# Interface edits in a minibinder against a Desulfoluna methyltransferase

The starting design was a 75-residue, three-helix minibinder against an S-adenosyl-L-methionine-dependent methyltransferase from Desulfoluna.

Target sequence: MPQSLHTLTDSESIVEMGAAGGDFSVAEGLRRLVVLGDGQAIYKAGLHWNGFDVADGLTAVIGLRDAESLYKCGWMWKGFDYARGMDALFSWAGARYIYLAGLNWSTFDAARGLEALTRAGDPEQICYAGFHWKRFDYEQGMTSLLEIASPEHLYKAGARWPVFDYAAAWDVMETQVAEGEKWREEAFDQPFWRQALRCIWLRKRSPDDPVKIPMPKGATKEKRQGGSWSL

Starting design: MEDEEEEEEIEKKLLEKMKEAKELADSKDDFSKLYSLLEEIHDDFIKLLDHDFSDPPEAITDFFSFLRKALHKRR

Modelled complex:
């Protein structure tokens, strides 16, 4: 004789049944979502189901290797185990979700996060982690960016990171000009990025010397104030 | 039609959604709507951060922390 949950074949219906709060087996509901392989539905179950077992839910999401859902669980779940979440995140989640966890997880090991971004070799996420993470090792971040040697991200980091080695970045960019092929997609912009970084470097070294700085779009925009939020 | 105009539009929409989310949280009504709105706010916030030289307000990350704590107290 089929059970009520057995007759539901889609994740959305199962999540809604658990959210309704009637006679509902949370454990069987979670088991069904795991069989369906739906990490996003498991994440939503953890938001909406009374009596949801967060530890079992986390085990399930990790087992599915669903990076987006794992990140969202750490963002919103009450009682999320950040030690287990970070072990999984840094092992297989990929640079984007490591960066996002550094923004929005209330417990986050920035040193391990940066190490994982570096292993992924993703200069965009390293650059943005230096923009937005509350704790960031700029010396290690600089070493990683220099090794990857992306002119675009060296320039962007140089424009906004509070600690940046302009001389080292300049030397890497000069070497990359000689190698051409690595920068084919960016060849159009490469001389501009180098010149802009050099001008920023000269301005920071000689604040009394008027230097025309060729700035990329938005680099000198007036900041908008975020300060009137009443919570 | 460049990034400046897109960024300002995202910020305007984000502020409006955050105010709506606060009202939903204060009313203690329709948590499903509130969670959906939080995902929209999160997505707009990320789009804003992806504009290379934007300086998003610290108030947005403080808002996520505040609202998450309020939702956890009700559960």
């Amino acid at each position: 004789m089929p059970q009520s949950l057995h007759t539901l074949t889609d994740s959305e219906s199962i999540v809604e049944m658990g959210a309704a709060g009637g006679d509902f087996s949370v454990a069987e509901g979670l088991r069904r979502l795991v069989v369906l392989g739906d990490g996003q539905a498991i994440y939503k179950a953890g938001l909406h189901w009374n009596g949801f077992d967060v530890a079992d839910g986390l085990t399930a999401v990790i087992g599915l290797r669903d990076a987006e859902s794992l990140y969202k669980c750490g963002w919103m779940w009450k009682g999320f185990d950040y030690a287990r979440g970070m072990d999984a995140l840094f092992s297989w989640a990929g640079a984007r979700y490591i960066y996002l966890a550094g923004l929005n997880w209330s417990t986050f090991d920035a040193a391990r996060g940066l190490e994982a971004l570096t292993r992924a070799g993703d200069p965009e996420q390293i650059c943005y982690a230096g923009f937005h993470w509350k704790r960031f090792d700029y010396e290690q971040g600089m070493t990683s960016l220099l090794e990857i040697a992306s002119p675009e991200h060296l320039y962007k980091a140089g424009a906004r990171w509070p600690v940046f080695d302009y001389a080292a970045a300049w030397d890497v960019m000069e070497t990359q000009v000689a190698e051409g092929e690595k920068w084919r997609e960016e060849a159009f912009d490469q001389p501009f990025w180098r010149q802009a970084l050099r001008c920023i470097w000269l301005r920071k070294r000689s604040p009394d010397d008027p230097v025309k700085i060729p700035m990329p779009k938005g680099a000198t925009k007036e900041k908008r104030q975020g300060g009137s939020w009443s919570l | 039609m460049e990034d400046e105009e897109e960024e300002e539009e995202i910020e305007k929409k984000l502020l409006e959604k955050m105010k709506e989310a606060k009202e939903l949280a204060d009313s203690k009504d329709d948590f499903s709507k509130l969670y959906s709105l939080l995902e929209e706010i999160h997505d707009d916030f990320i789009k804003l951060l992806d504009h290379d030289f934007s300086d998003p307000p610290e108030a947005i990350t403080d808002f996520f922390s505040f609202l998450r704590k309020a939702l956890h107290k009700r559960r």

The binder's second helix lay along the target's helices, from Leu47 past Trp75 to Leu103. The following loop reached target Arg160, the third helix ran back toward target Lys78, and the first met the target's C-terminal region.

All structures were modeled, so every effect on binding is a prediction rather than a measurement. Each step edited the baseline, the best design so far, and was compared with it.

## Step 1: E11A, E39S, F64N

Binder Glu11 and Glu39 had formed salt bridges with target Arg224 and Lys72, respectively, while Phe64 rested against target Trp75. Predicted binding was much weaker, and the edits were dropped. No reliable pose emerged. Removing charge pairs and an aromatic contact together probably cost too much.

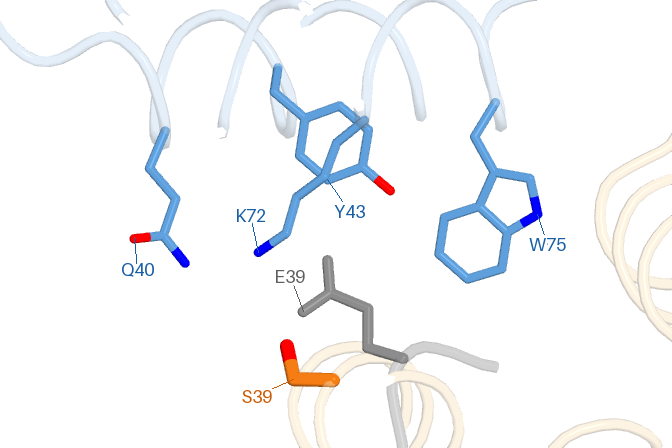
E39S near target Tyr43, Lys72 and Trp75, with the old side chain gray, the new one orange and target residues blue. Here and below, any dashes link polar atoms that lie close in one sampled model; some don't hold up in repeat predictions, and the text doesn't count them.

## Step 2: E2S, L15F, P57Y

Binder Leu15 had lain against target Trp229, which Pro57 only grazed, and Glu2 had no regular partner. The edits weakened predicted binding and were discarded. The binder's placement became uncertain, so crowding of Trp229 by the new rings was only a possible explanation.

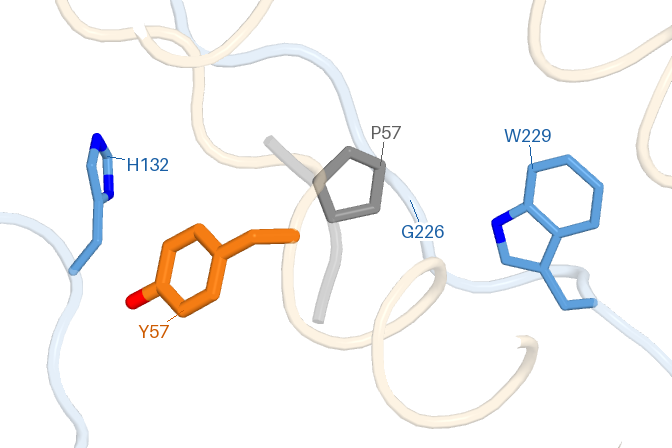
P57Y overlaid on the earlier pose, near target His132 and Trp229.

## Step 3: K22F, L49Y, F53V, P57H

Binder Leu49 had touched target Leu103, and Phe53 nestled among target Ala159, Arg160, Pro216 and Ala219. Lys22 and Pro57 brushed target Leu231 and Trp229. With predicted binding far weaker, the baseline stood. The variant had no dependable pose to reveal the cause.

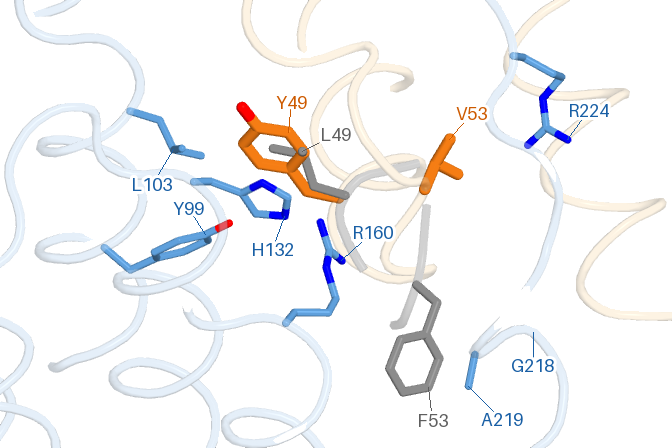
F53V and L49Y overlaid on the earlier pose, near target Leu103, Arg160 and Ala219.

## Step 4: E8A, L49V, S54N

Binder Leu49 had met target Leu103, Ser54's backbone was hydrogen-bonded to target Arg160, and Glu8 lacked a stable contact. Predicted binding came out weaker, and nothing was kept. The pose was unresolved, though valine may have been too short for this hydrophobic patch.

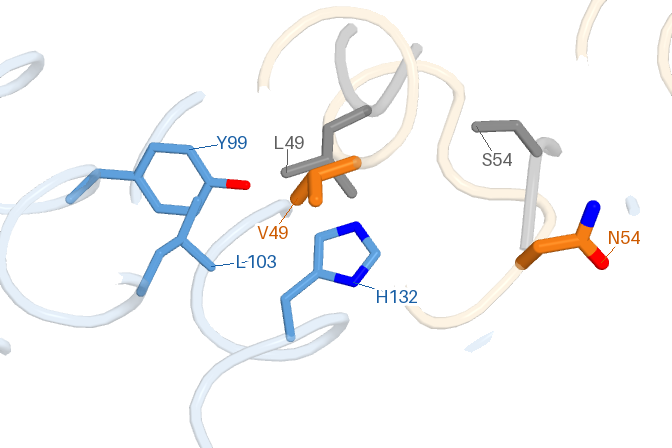
L49V and S54N near target Tyr99, Leu103 and His132.

## Step 5: F45Q, D50E, F53E

Binder Phe45 had skimmed target Asn104, Asp50 paired with target Arg96, and Phe53 occupied the patch around target Arg160. Predicted binding was stronger, and this became the baseline.

Gln45 hydrogen-bonded to Asn104, whereas neither new glutamate held a lasting contact. Binder Leu49 also reached target Tyr99, and Phe64 reached Asn104. Matching amide with amide plausibly helped, but no edit was tested alone.

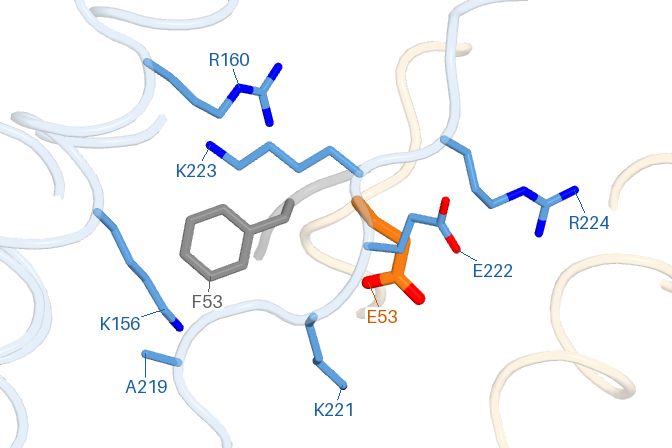
F53E near target Lys156, Arg160 and Ala219.

## Step 6: E4D, Y35Q

Binder Tyr35 had leaned on target Leu47, His48 and Met76, while Glu4 had no consistent partner. The pair strengthened predicted binding and was carried forward.

Gln35 hydrogen-bonded to His48 and touched target Lys44, suggesting that a slimmer polar side chain suited this site. Asp4 stayed free. Elsewhere, binder Asp3 paired with target Lys221 and Phe31 met target Val15 and Ala19, although binder His72 lost its hydrogen bonds.

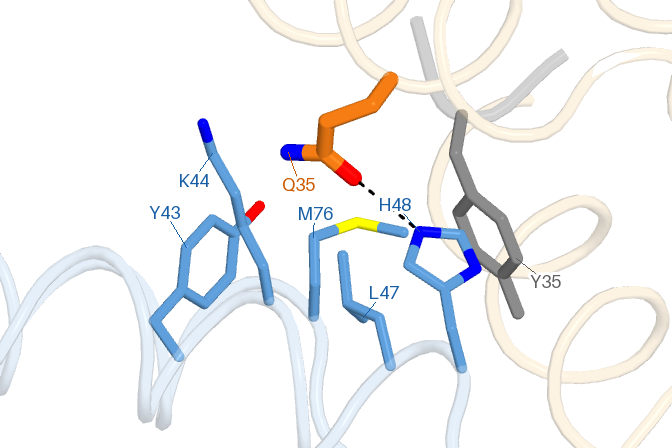
Y35Q near target Lys44, Leu47, His48 and Met76.

## Step 7: M1G, E2L, E50D

In this baseline, binder Glu50 paired with target Arg96 and touched target Tyr128, while Met1 and Glu2 had no lasting contacts. Weaker predicted binding left the baseline unchanged.

Asp50 preserved those interactions and added a backbone hydrogen bond to Tyr128, so its contacts did not explain the result. Loss of the salt bridge from binder Asp3 to target Lys221 may have contributed.

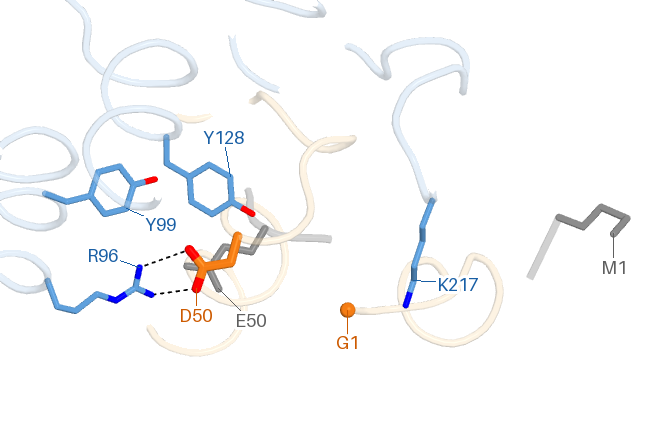
E50D and M1G, shown with target Arg96, Tyr128 and Lys217.

## Step 8: L38M, L49I, P57I, F64L

Binder Leu38 had contacted target Trp75 and Met76, and Leu49 target Leu103 and His132. Pro57 and Phe64 lay against target Trp229 and Trp75, respectively. Predicted binding grew stronger, and all four edits were retained.

The pose shifted. Ile49 moved onto target Tyr99 and Tyr128, Ile57 took over Leu103 and His132, Met38 held Met76, and Leu64 held Trp75. Binder Ser54 gained hydrogen bonds to target His132 and Arg160, while the first helix lost some salt bridges. The isoleucines may have covered this largely hydrophobic surface more effectively together.

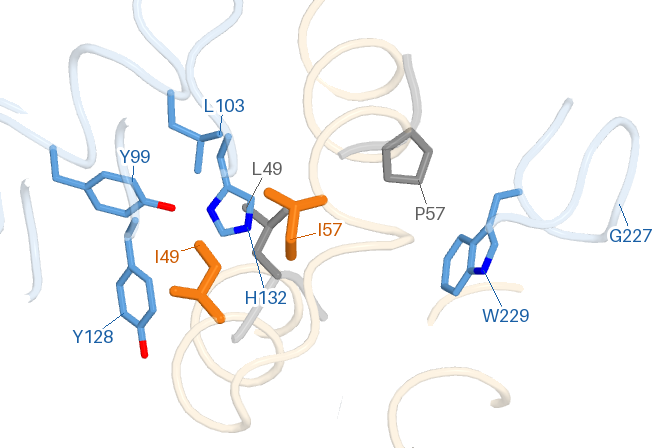
L49I and P57I near target Tyr99, Leu103, Tyr128 and His132.

## Step 9: E7N, I49Y, D52S

Binder Glu7 had paired with target Lys217 and Lys221, Ile49 sat against target Tyr99 and Tyr128, and Asp52 made only glancing contacts. The variant was rejected, with much weaker predicted binding.

Tyr49 still met both tyrosines and hydrogen-bonded to target Gln125, but Asn7 lost the salt bridges and binder Ser54 its hydrogen bonds. Extra bulk at position 49, or less negative charge beside a basic surface, could have been responsible.

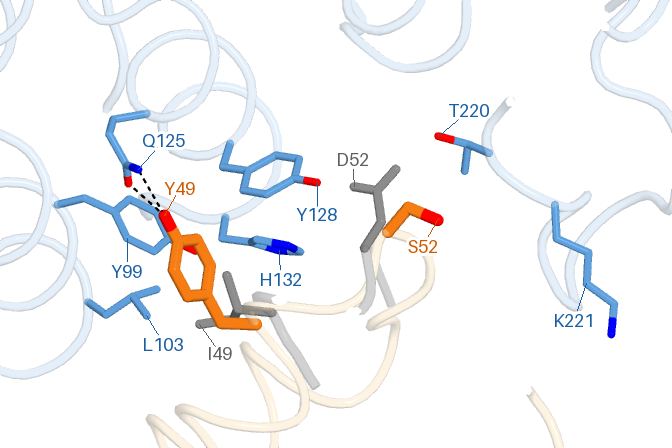
I49Y and D52S near target Tyr99, Gln125 and Tyr128.

## Step 10: P56I, R68E

Binder Pro56 had rested on target Trp229, and Arg68 lightly touched target Trp75, Met76 and Ser106. Predicted binding weakened, so neither edit was kept.

Ile56 found no stable partner, and Glu68 only grazed Trp75. Binder Glu11, Leu14 and Leu15 also lost Trp229, suggesting that the rigid proline had helped seat that ring.

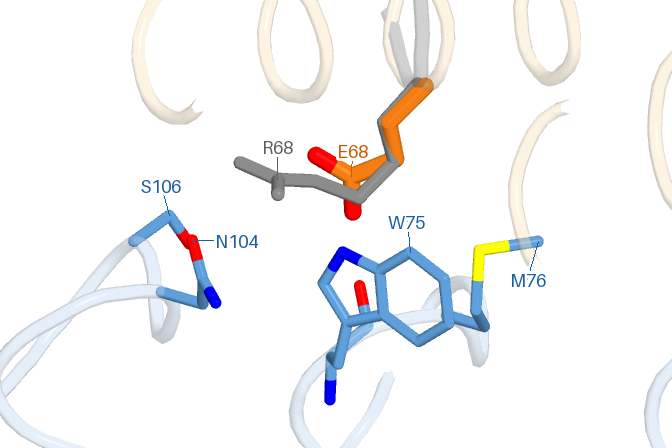
R68E near target Trp75, Met76 and Ser106.

## Step 11: L14A, I60L, R75Y

Binder Leu14 and Ile60 had both touched target Trp229, while Arg75 hydrogen-bonded to the backbone of target Gly46 and Leu47. The result was weaker predicted binding, and the baseline remained.

Leu60 retained Trp229, Ala14 did not, and Tyr75 moved to target Lys78. Binder Leu64 also left target Trp75. The lost packing and hydrogen bonds probably outweighed the new contact.

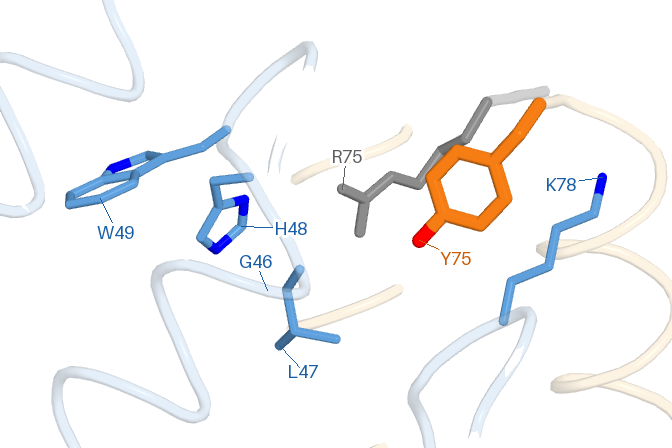
R75Y near target Gly46, Leu47 and Lys78.

## Step 12: D52V, E53T, H72Q

Binder Asp52 and Glu53 had made faint contacts around target Lys217, and His72 hydrogen-bonded with target Met76 and Lys78. Predicted binding was far weaker, and the edits were set aside.

Val52 settled against target Phe131 and Met215, but Gln72 lost the hydrogen bond to Lys78, and binder Glu50 parted from target Arg96. The loop's acids may have attracted nearby basic residues even without close contact.

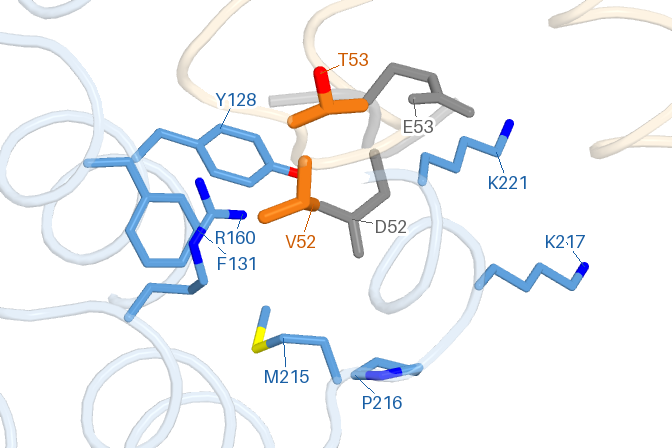
D52V and E53T near target Phe131, Arg160, Met215 and Lys217.

## Step 13: E50D, E58V, R75Q

Binder Glu50 had paired with target Arg96, Glu58 lacked a regular partner, and Arg75 held target Gly46 and Leu47. Stronger predicted binding made this variant the baseline.

Asp50 kept the salt bridge, Val58 packed against target His132, and Gln75 made only marginal contacts. Binder Thr61 gained a hydrogen bond to target Asn104. The added packing was a plausible contributor, though not isolated. E50D had also appeared in step 7, so it did not decide the outcome alone.

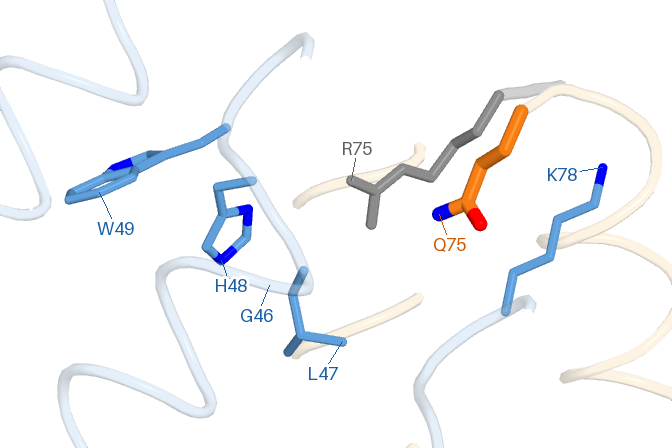
R75Q near target Gly46, Leu47 and Lys78.

## Step 14: Q35V, L64R, R68L, Q75D

Binder Gln35 had hydrogen-bonded to target His48, Leu64 lay on target Trp75, and Arg68 and Gln75 merely brushed the target. These edits made predicted binding much weaker and were dropped.

Val35 could not supply the hydrogen bond, Arg64 lay against target Trp75 and Asn104, and Leu68 met target Met76. Binder Glu39 lost target Tyr43 and Lys72. Broken polar pairings and a charge at a nonpolar contact were likely costs.

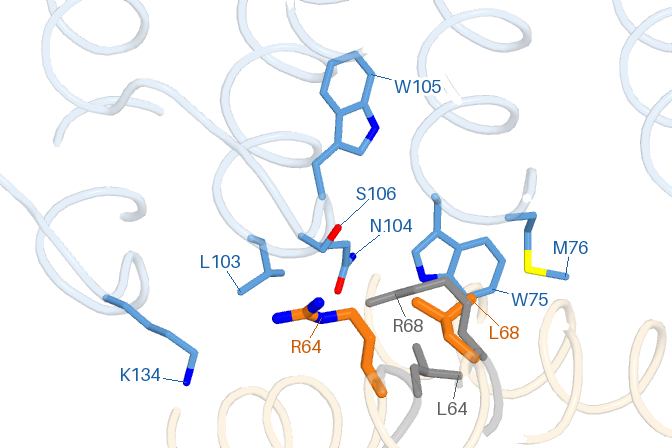
L64R and R68L near target Trp75, Met76 and Asn104.

## Step 15: M1G, D3T, T61A

Binder Thr61 had touched target Leu103 and hydrogen-bonded to target Asn104, while Met1 and Asp3 had no persistent contacts. Predicted binding was essentially unchanged, and the baseline was retained.

Ala61 still met Leu103. A new hydrogen bond from binder Arg68 to the Asn104 backbone may have offset the missing hydroxyl.

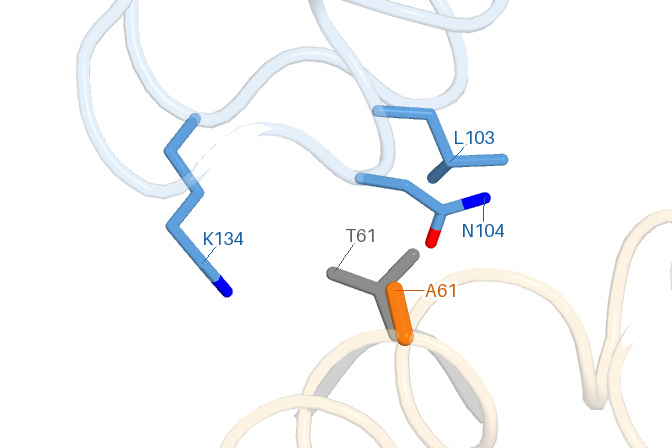
T61A near target Leu103, Asn104 and Lys134.

## Step 16: D4F, H42Q, D55N

Binder His42 had sat against target Tyr71 and Trp75, hydrogen-bonding to the tyrosine. Asp4 and Asp55 lacked stable partners. Binding was predicted to be weaker, and the edits were not adopted.

Gln42 reproduced the histidine's contacts and Phe4 reached target Lys223, but binder Glu39 lost its salt bridge to target Lys72. That loss, or the reduced negative charge, may explain the decline.

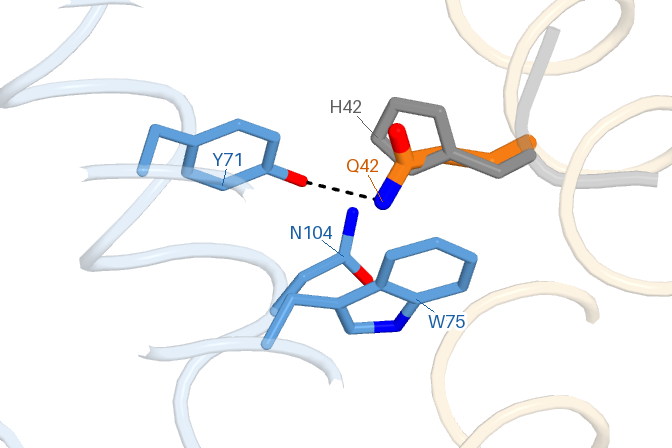
H42Q near target Tyr71, Trp75 and Asn104.

## The final design and what the predictions favor

The best design came from step 13, with far stronger predicted binding than the start. It carried E4D, Y35Q, L38M, F45Q, L49I, F53E, P57I, E58V, F64L and R75Q, and position 50 had returned to aspartate.

Final design: MEDDEEEEEIEKKLLEKMKEAKELADSKDDFSKLQSLMEEIHDDQIKLIDHDESDPIVAITDFLSFLRKALHKRQ

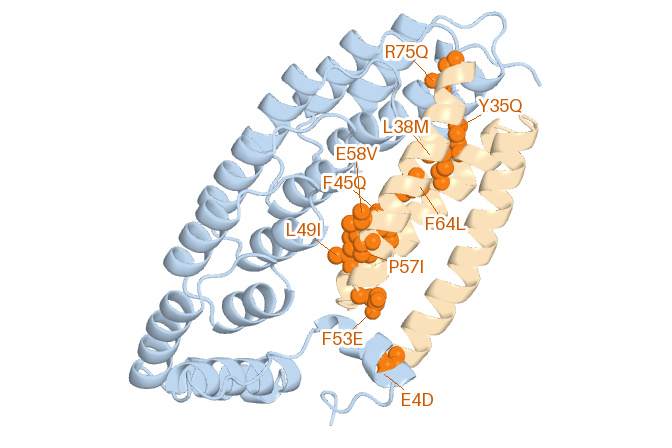
The final complex, with the target pale blue, the binder pale orange and side chains that differ from the start as orange spheres.

Because edits came in groups, preferences at single positions remain inferences. The predictions favor medium-sized nonpolar binder residues at the center: Met38 on target Met76, Ile46 on Leu100, Ile49 on Tyr99 and Tyr128, Ile57 on Leu103 and His132, Val58 on His132, and Leu64 on Trp75.

Around these, they favor hydrogen bonds from binder Gln35 to target His48, His42 to Tyr71, Gln45 to Asn104, Ser54 to His132 and Arg160, and His72 to Met76 and Lys78. Acidic binder residues Glu11, Glu39, Asp50, Asp52 and Asp62 complement target Arg224, Lys72, Arg96, Lys156 and Lys134, respectively. The hydroxyl of binder Thr61 appeared dispensable.

On the binder, the predictions argue against aromatic rings at 49 or 57, polar or charged side chains at 64, stripping the acids from loop positions 52 and 53, and edits that separate Glu39 from target Lys72.